# Side-chain replacements in a minibinder against helofensin-1

Helofensin-1 is a protein from the banded Gila monster, Heloderma suspectum cinctum. The sequence used here may represent only part of it.

Target sequence: AYTTEQCRALNGTCRFYACFPKNVVIGKCDWLGWGCCARTPLERCTAKKGTCTASGCTETDTDHGPCDGGAQCCQRDPVKYCKFHGNVCGRGKCPMDHIPIGEQCMPGYPCCKRDGPAYCKSKGGKCLRRCSQIVPTDIIGVCADGVPCCKSRQSTG

The binder was a helical miniprotein of 75 residues.

Starting sequence: SSARARLYKRFKNKPKAQQILQQIEEVESREDQIQRVRIVRKGLAELAKTASPKERKEIRAFSNGLKDLLAELEA

The site on the target is strongly aromatic. Strands contribute Thr13, Cys14, Arg15, Phe16 and Trp34, and loops add Tyr17, Ala18, Phe20, Trp31 and Leu32. The starting binder met this surface with helices 2 and 3.

All structures and changes in binding described here were computed, not measured in the lab. Each variant was made from, and compared with, the best design at that point, called the parent. Replacements were always in the binder, and the target's residues are identified as such.

## Ile39 to Gln

Ile39, on helix 3, lay against target Tyr17. Its replacement with Gln brought a decline in predicted affinity from the parent. The variant had no reliable placement on the target, so its contacts could not be read. A polar amide is probably a poorer partner for the tyrosine ring than a branched hydrocarbon.

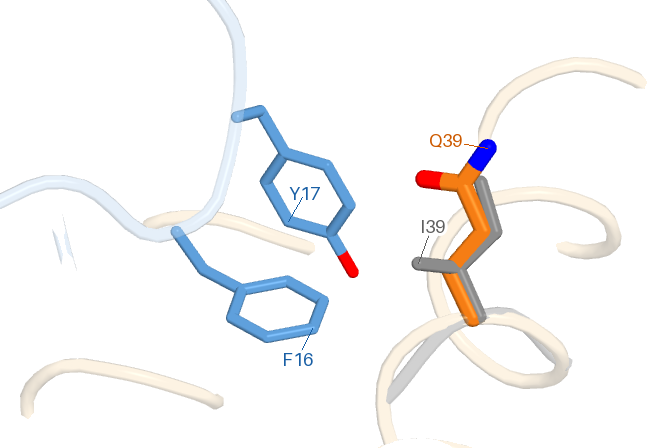
Ile39 to Gln near target Phe16 and Tyr17, with the old binder laid onto the new pose, the old side chain gray, the new one orange and target residues blue. In every panel, a dashed line is a polar contact in that particular model; the text follows the consensus of the predictions, so the two can differ.

## Gln23 to Tyr and Glu26 to Asp

On helix 2, Gln23 hydrogen-bonded to the backbone of target Cys14 and leaned on target Arg15, with which Glu26 formed a salt bridge. The variant with Tyr23 and Asp26 was predicted to perform worse than the parent, and its binding mode was uncertain. Tyr cannot reproduce the geometry of a glutamine amide, and Asp has less reach than Glu, so either could have been responsible.

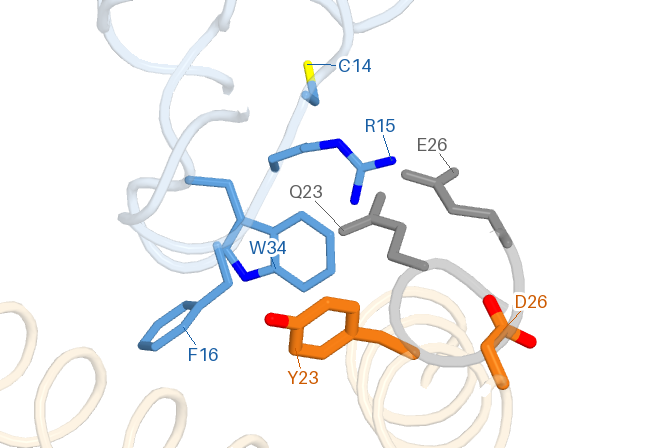
Gln23 to Tyr and Glu26 to Asp, with target Cys14, Arg15, Phe16 and Trp34.

## Lys16 to Gln and Gln19 to Met

Lys16 and Gln19, a turn apart on helix 2, both rested on target Trp31 and Trp34. Replacing them with Gln and Met gave what was expected to be a poorer binder than the parent. No dependable pose emerged, and the chemistry offers no obvious explanation, since both new side chains can lie against an indole.

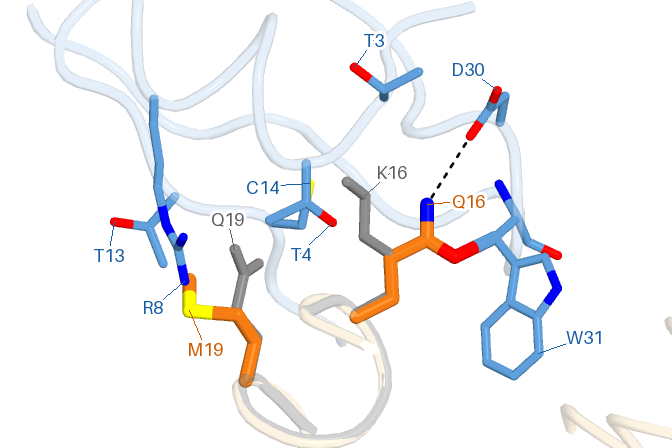
Lys16 to Gln and Gln19 to Met, with the old binder laid onto the new pose and target residues including Thr13, Cys14, Asp30 and Trp31.

## Lys16 to Met and Arg36 to Ile

Lys16 touched the target's tryptophan pair, while Arg36, on helix 3, packed against target Phe20 close to the like charge of target Arg15. With Met and Ile in their places, predicted affinity was about that of the parent, which was retained.

Met16 touched only Trp31 of the target pair. Ile36 stayed on target Phe20, joined by binder Asp32 and Gln35, while Ile39 reached target Ala18 and Lys42 left target Tyr17. Any benefit from removing the charge repulsion may have been offset by the lost contacts.

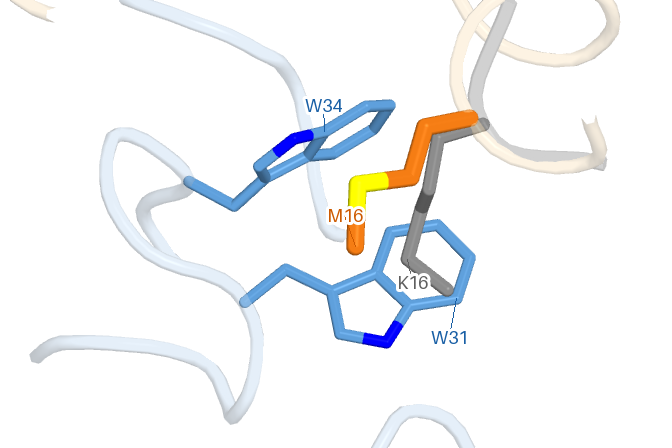
Lys16 to Met beside target Trp31 and Trp34.

## Gln19 to Ser and Gly43 to Leu

Gln19 lay across target Trp31 and Trp34, and Gly43, on helix 3, only grazed target Phe16 and Tyr17. The variant with Ser19 and Leu43 did worse than the parent in the prediction and could not be placed with confidence. Ser may be too short to cover the tryptophans, and Leu may need room that the closely approaching helix cannot give.

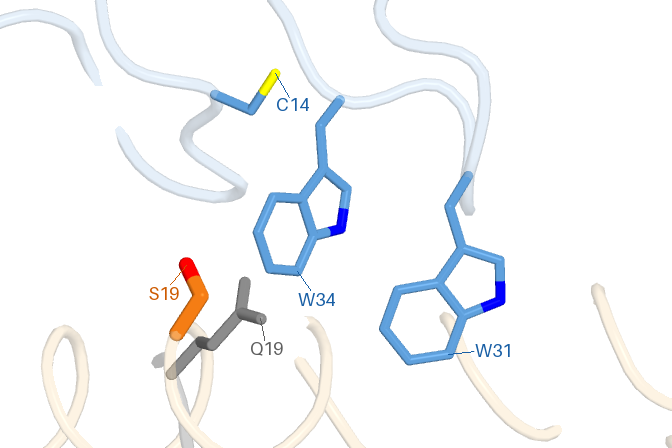
Gln19 to Ser, with target Cys14, Trp31 and Trp34.

## Gln19 to Met and Arg36 to Tyr

Gln19 sat on the target's tryptophans, and Arg36 on target Phe20 near target Arg15. Met and Tyr at these positions made a better predicted binder, and this variant became the parent.

Both new side chains kept the old packing partners. Binder Asp32 and Gln35 also closed on target Phe20, although the salt bridge from Glu26 to target Arg15 was lost. Met offers a flexible, polarizable surface to the indoles, and Tyr puts a neutral ring where two positive charges had been neighbours. Both are plausible gains, but their contributions were not separated.

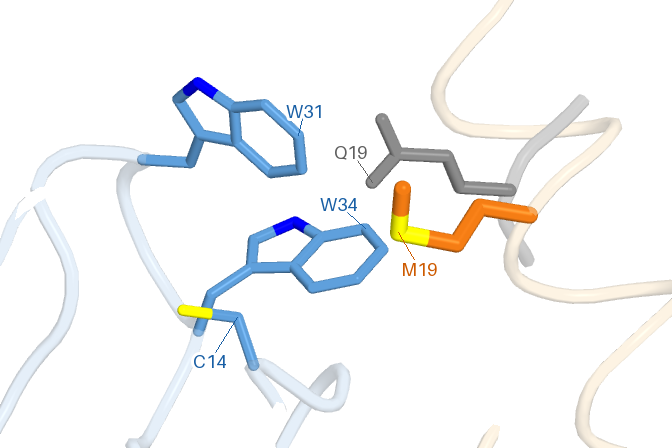
Gln19 to Met, with target Cys14, Trp31 and Trp34.

## Val40 to Phe and Glu46 to Trp

On helix 3, Val40 contacted target Phe16, and Glu46 just brushed target Tyr17. With Phe and Trp there, computed affinity fell below the parent's.

Phe40 reached target Phe16, Tyr17 and Phe20, and Trp46 found target Leu32, but the binder shifted. The Gln23 hydrogen bond moved along the target backbone from Cys14 to Phe16, Glu26 regained its salt bridge, and Asp32 and Gln35 came off target Phe20. The larger rings seem to have won their contacts by displacing a better overall fit.

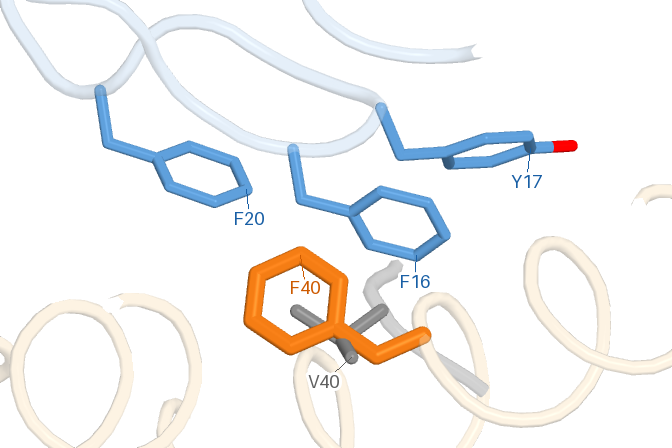
Val40 to Phe among target Phe16, Tyr17 and Phe20.

## Lys16 to Trp and Asp32 to Trp

Lys16 lay on target Trp31 and Trp34, and Asp32, early in helix 3, on target Phe20. The double Trp variant was modelled as binding less well than the parent.

Trp16 touched only target Trp31, while Trp32 covered target Phe20 and Pro21. Binder Pro15 and Glu46 gained packing, and the Glu26 salt bridge returned. These additions do not explain a decline, though losing the contact between position 16 and target Trp34 may have contributed.

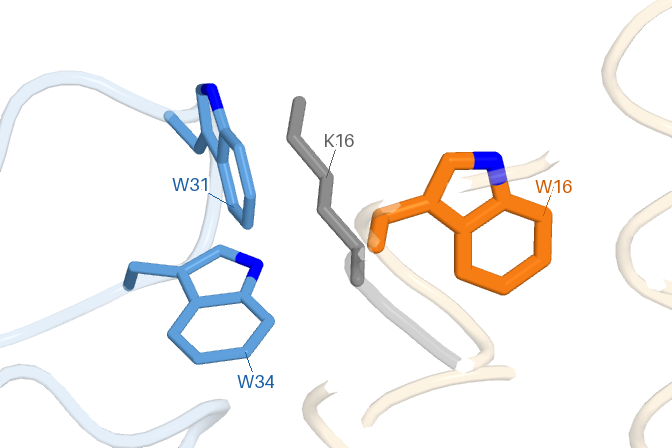
Lys16 to Trp beside target Trp31 and Trp34.

## Lys16 to Glu, Gln35 to Lys and Lys42 to Ser

Lys16 contacted the target's tryptophan pair, and on helix 3, Gln35 met target Phe20 and Lys42 met target Tyr17. With Glu, Lys and Ser respectively, the variant was expected to be a slightly better binder than the parent, and all three replacements were carried forward.

Glu16 and Lys35 kept their predecessors' partners, whereas Ser42 scarcely reached the tyrosine. Binder Pro15 now touched target Trp31, and Val27 touched target Phe20. The small gain may reflect this added packing, but it cannot be assigned to one replacement.

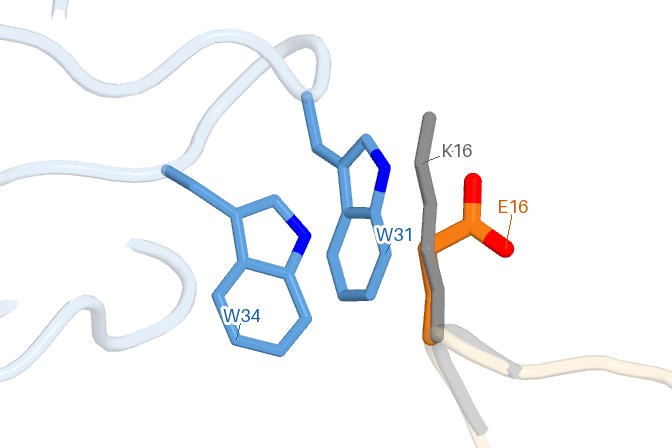
Lys16 to Glu beside target Trp31 and Trp34, with the old binder laid onto the new pose.

## Met19 to Ile

Met19 spanned target Trp31 and Trp34. Replacing it with Ile lowered predicted affinity relative to the parent. Ile touched the same rings, so the difference probably lies in the quality of the fit: a shorter, beta-branched side chain cannot drape over them as Met can.

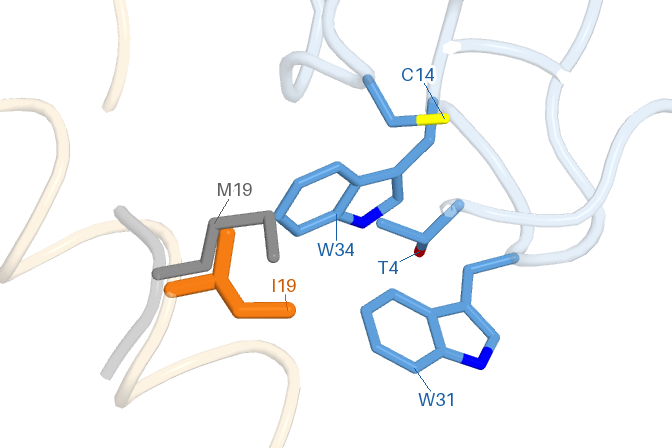
Met19 to Ile, with target Thr4, Cys14, Trp31 and Trp34.

## Asp32 to Tyr and Gly43 to Phe

Asp32 rested against target Phe20, and Gly43 made only glancing contact with target Phe16 and Tyr17. The variant with Tyr32 and Phe43 was predicted to perform far worse than the parent, with no trustworthy pose. As with Leu earlier, bulk at position 43 may have held helix 3 off the target's rings, although a second replacement was present both times.

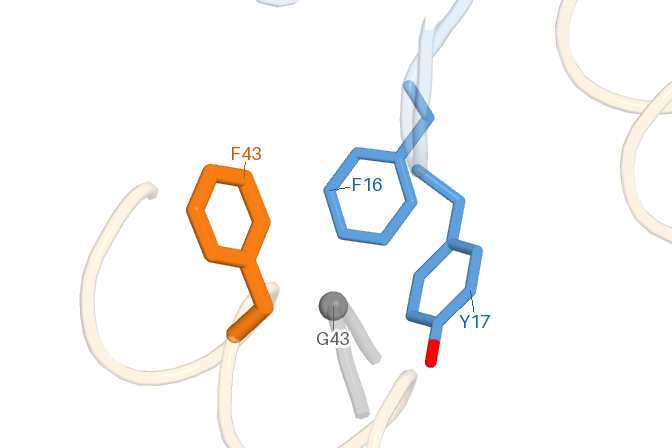
Gly43 to Phe, with target Phe16 and Tyr17.

## Pro15 to Trp and Val27 to Met

Pro15, on helix 2, touched target Trp31, and Val27, in the following loop, touched target Phe20. Trp and Met here left predicted binding on par with the parent, and neither was kept. Each retained its partner, but Met19 lost target Trp31 and Ile39 lost target Tyr17. The extra bulk apparently redistributed the packing without improving it.

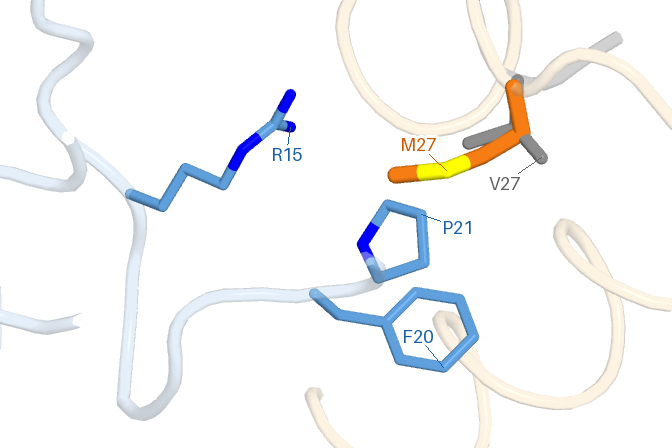
Val27 to Met near target Arg15, Phe20 and Pro21.

## Glu16 to Gln

Glu16 lay against target Trp31 and Trp34. Changing it to Gln improved predicted affinity over the parent, and the replacement was carried forward.

Gln16 kept both contacts and added a hydrogen bond to target Trp34. Nothing else was replaced, so the gain belongs to this position, probably through that bond and the lower cost of burying a neutral amide. Notably, Gln16 with Met19 had fared worse in the starting design. Their value seems to depend on context, perhaps on how the altered helix 3 seated the binder.

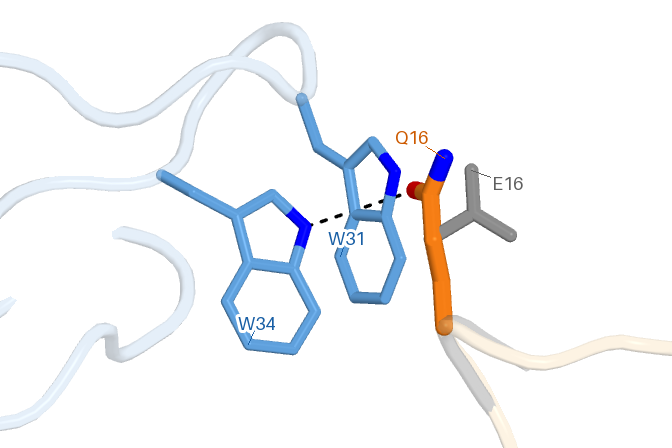
Glu16 to Gln beside target Trp31 and Trp34.

## Gln23 to Trp

Gln23 still held its hydrogen bond to the backbone of target Cys14. The Trp variant performed far worse than the parent in the calculation and found no convincing position on the target. An indole probably both forfeits the bond and crowds the strand, which would also fit the earlier decline with Tyr here.

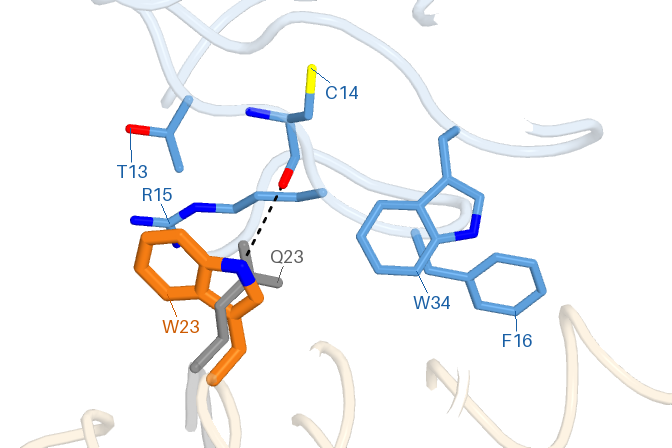
Gln23 to Trp, with target Thr13, Cys14, Arg15, Phe16 and Trp34.

## Lys35 to Gln

Lys35 flanked target Phe20. Restoring the original Gln gave a binder expected to match the parent, so Lys stayed. Gln35 touched the same ring, although Ile39 lost its contact with target Tyr17. The methylenes common to Lys and Gln probably matter more here than the charge.

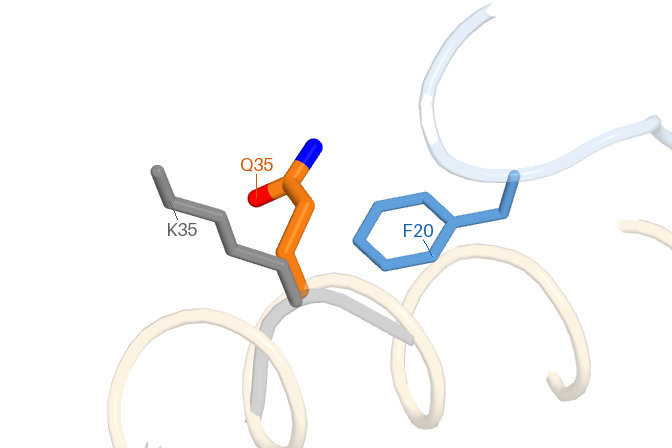
Lys35 to Gln beside target Phe20.

## Glu46 to Leu, Leu47 to His and Arg60 to Gln

In this parent, Glu46 lay on target Tyr17, and its helix 3 neighbour Leu47 on target Phe16 and Leu32. Arg60, on helix 4, had no consistent contact with the target. With Leu, His and Gln respectively, computed affinity hardly departed from the parent's, and the variant was set aside.

Leu46 only skimmed the tyrosine, His47 kept both partners, and Gln60 remained uninvolved. This end of the interface appears tolerant, though opposing effects could have cancelled.

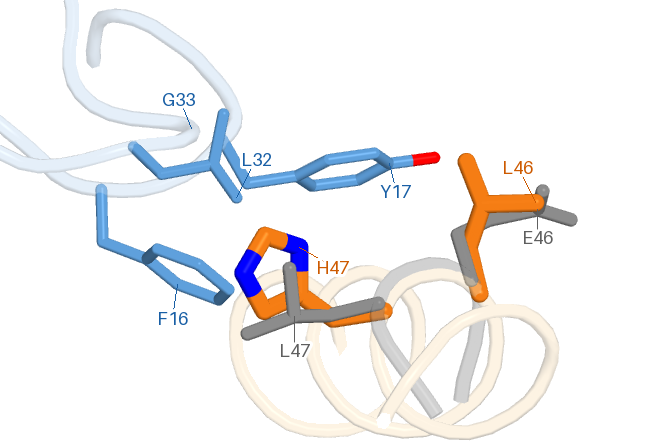
Leu47 to His and Glu46 to Leu, with target Phe16, Tyr17, Leu32 and Gly33.

## Met19 to Trp and Gly43 to Val

Met19 covered the target's tryptophan pair, while Gly43 lay just within reach of target Phe16 and Tyr17. The variant with Trp19 and Val43 was predicted to bind far worse than the parent, and its pose was too uncertain to interpret. Crowding at position 43 is again a reasonable suspect, but a rigid indole at 19 may also have fitted badly.

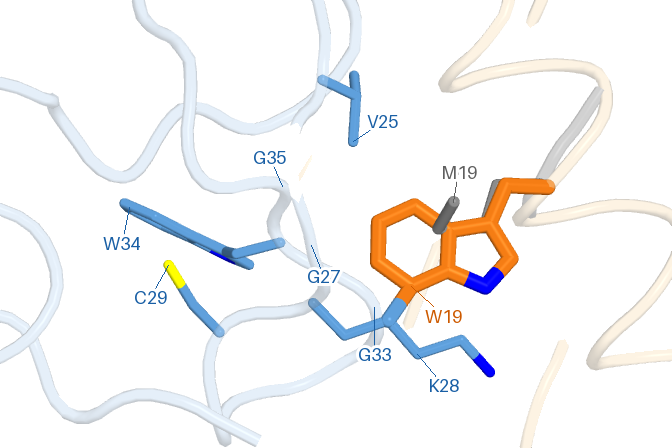
Met19 to Trp, with the old binder laid onto the new pose and target residues including Val25, Lys28, Cys29 and Trp34.

## Asp32 to Glu and Tyr36 to Phe

Asp32 and Tyr36 both contacted target Phe20, and Tyr36 by now also hydrogen-bonded to target Arg15. Glu and Phe in their places made a poorer predicted binder than the parent.

Both stayed on target Phe20, but the hydrogen bond from position 36 was gone, and Gln16 no longer packed against target Trp34. Gln23 gained a bond to target Arg15, and Ser42 a contact with target Tyr17. The missing tyrosine hydroxyl is a likely cause of the decline, though Glu32 cannot be excluded.

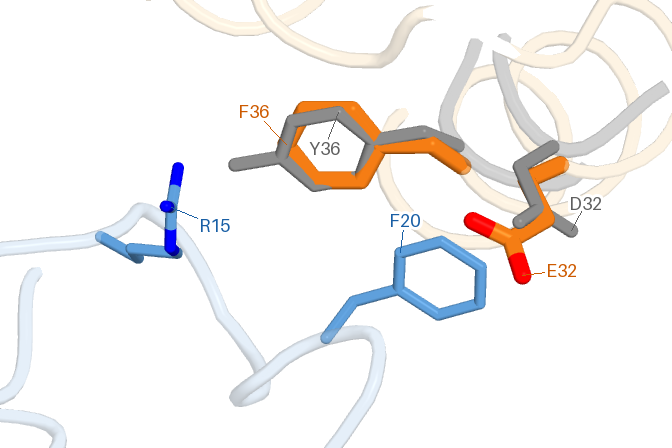
Tyr36 to Phe and Asp32 to Glu, with target Arg15 and Phe20.

## Ser42 to Lys

Ser42 made only marginal contact with target Tyr17. Returning it to Lys left predicted affinity essentially unchanged, and the parent was kept. Lys42 again lay against the tyrosine, so that contact seems to be worth little on balance.

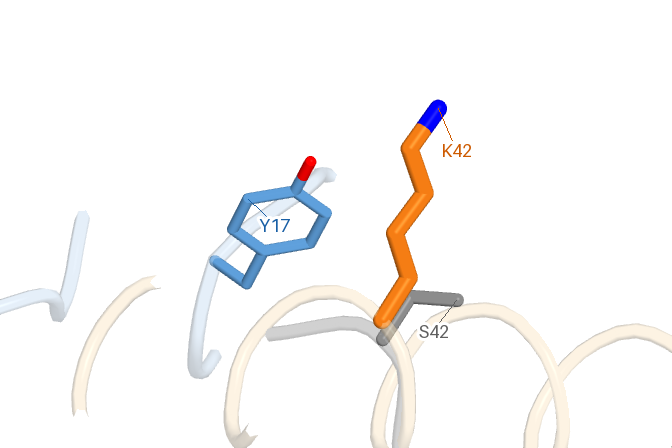
Ser42 to Lys beside target Tyr17.

## The final design

The best design was the variant produced by Glu16 to Gln. Relative to the start, it carried Lys16 to Gln, Gln19 to Met, Gln35 to Lys, Arg36 to Tyr and Lys42 to Ser. It was predicted to bind far better than the starting design, with moderate confidence in the modelled interface.

Final sequence: SSARARLYKRFKNKPQAQMILQQIEEVESREDQIKYVRIVRSGLAELAKTASPKERKEIRAFSNGLKDLLAELEA

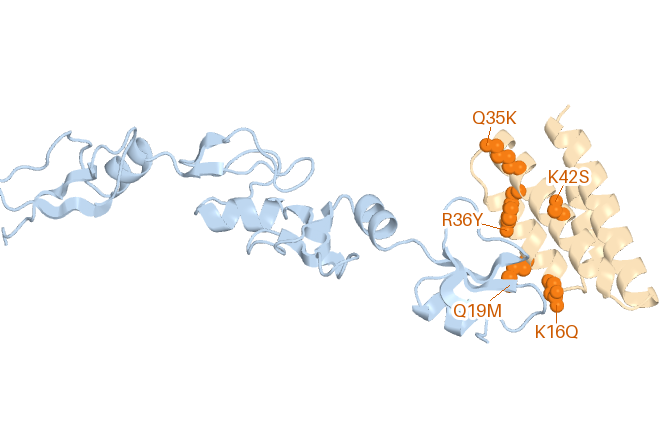
The final complex, with the target pale blue, the binder pale orange and the side chains that differ from the start as orange spheres.

## What this target wants from a binder

On helix 2, the predictions favor flexible, uncharged side chains over target Trp31 and Trp34: Gln at 16, which both packs and hydrogen-bonds, and Met at 19, where Ile was a poorer substitute. That pair was favored only alongside the changes in helix 3. The predictions also favor Gln at 23, bonded to the backbone of target Cys14.

On helix 3, they favor Tyr at 36, with its ring on target Phe20 and a hydrogen bond to target Arg15, although it was never tested alone. A salt bridge to that arginine appeared dispensable. Binder Ile20, Val40, Leu44 and Leu47 formed an aliphatic bed for target Phe16, and Ile was preferred to Gln at 39, against target Tyr17. Binder positions 15, 27, 35, 42, 46 and 47 appeared more forgiving.

The predictions argue against aromatic residues at 23 and, on the evidence of paired replacements, against enlarging Gly43, Val40 or Asp32. Although the site is rich in rings, adding large rings to the binder seldom improved predicted binding, even when they made new contacts. The favored side chains fit around the target's aromatics while letting both helices lie close.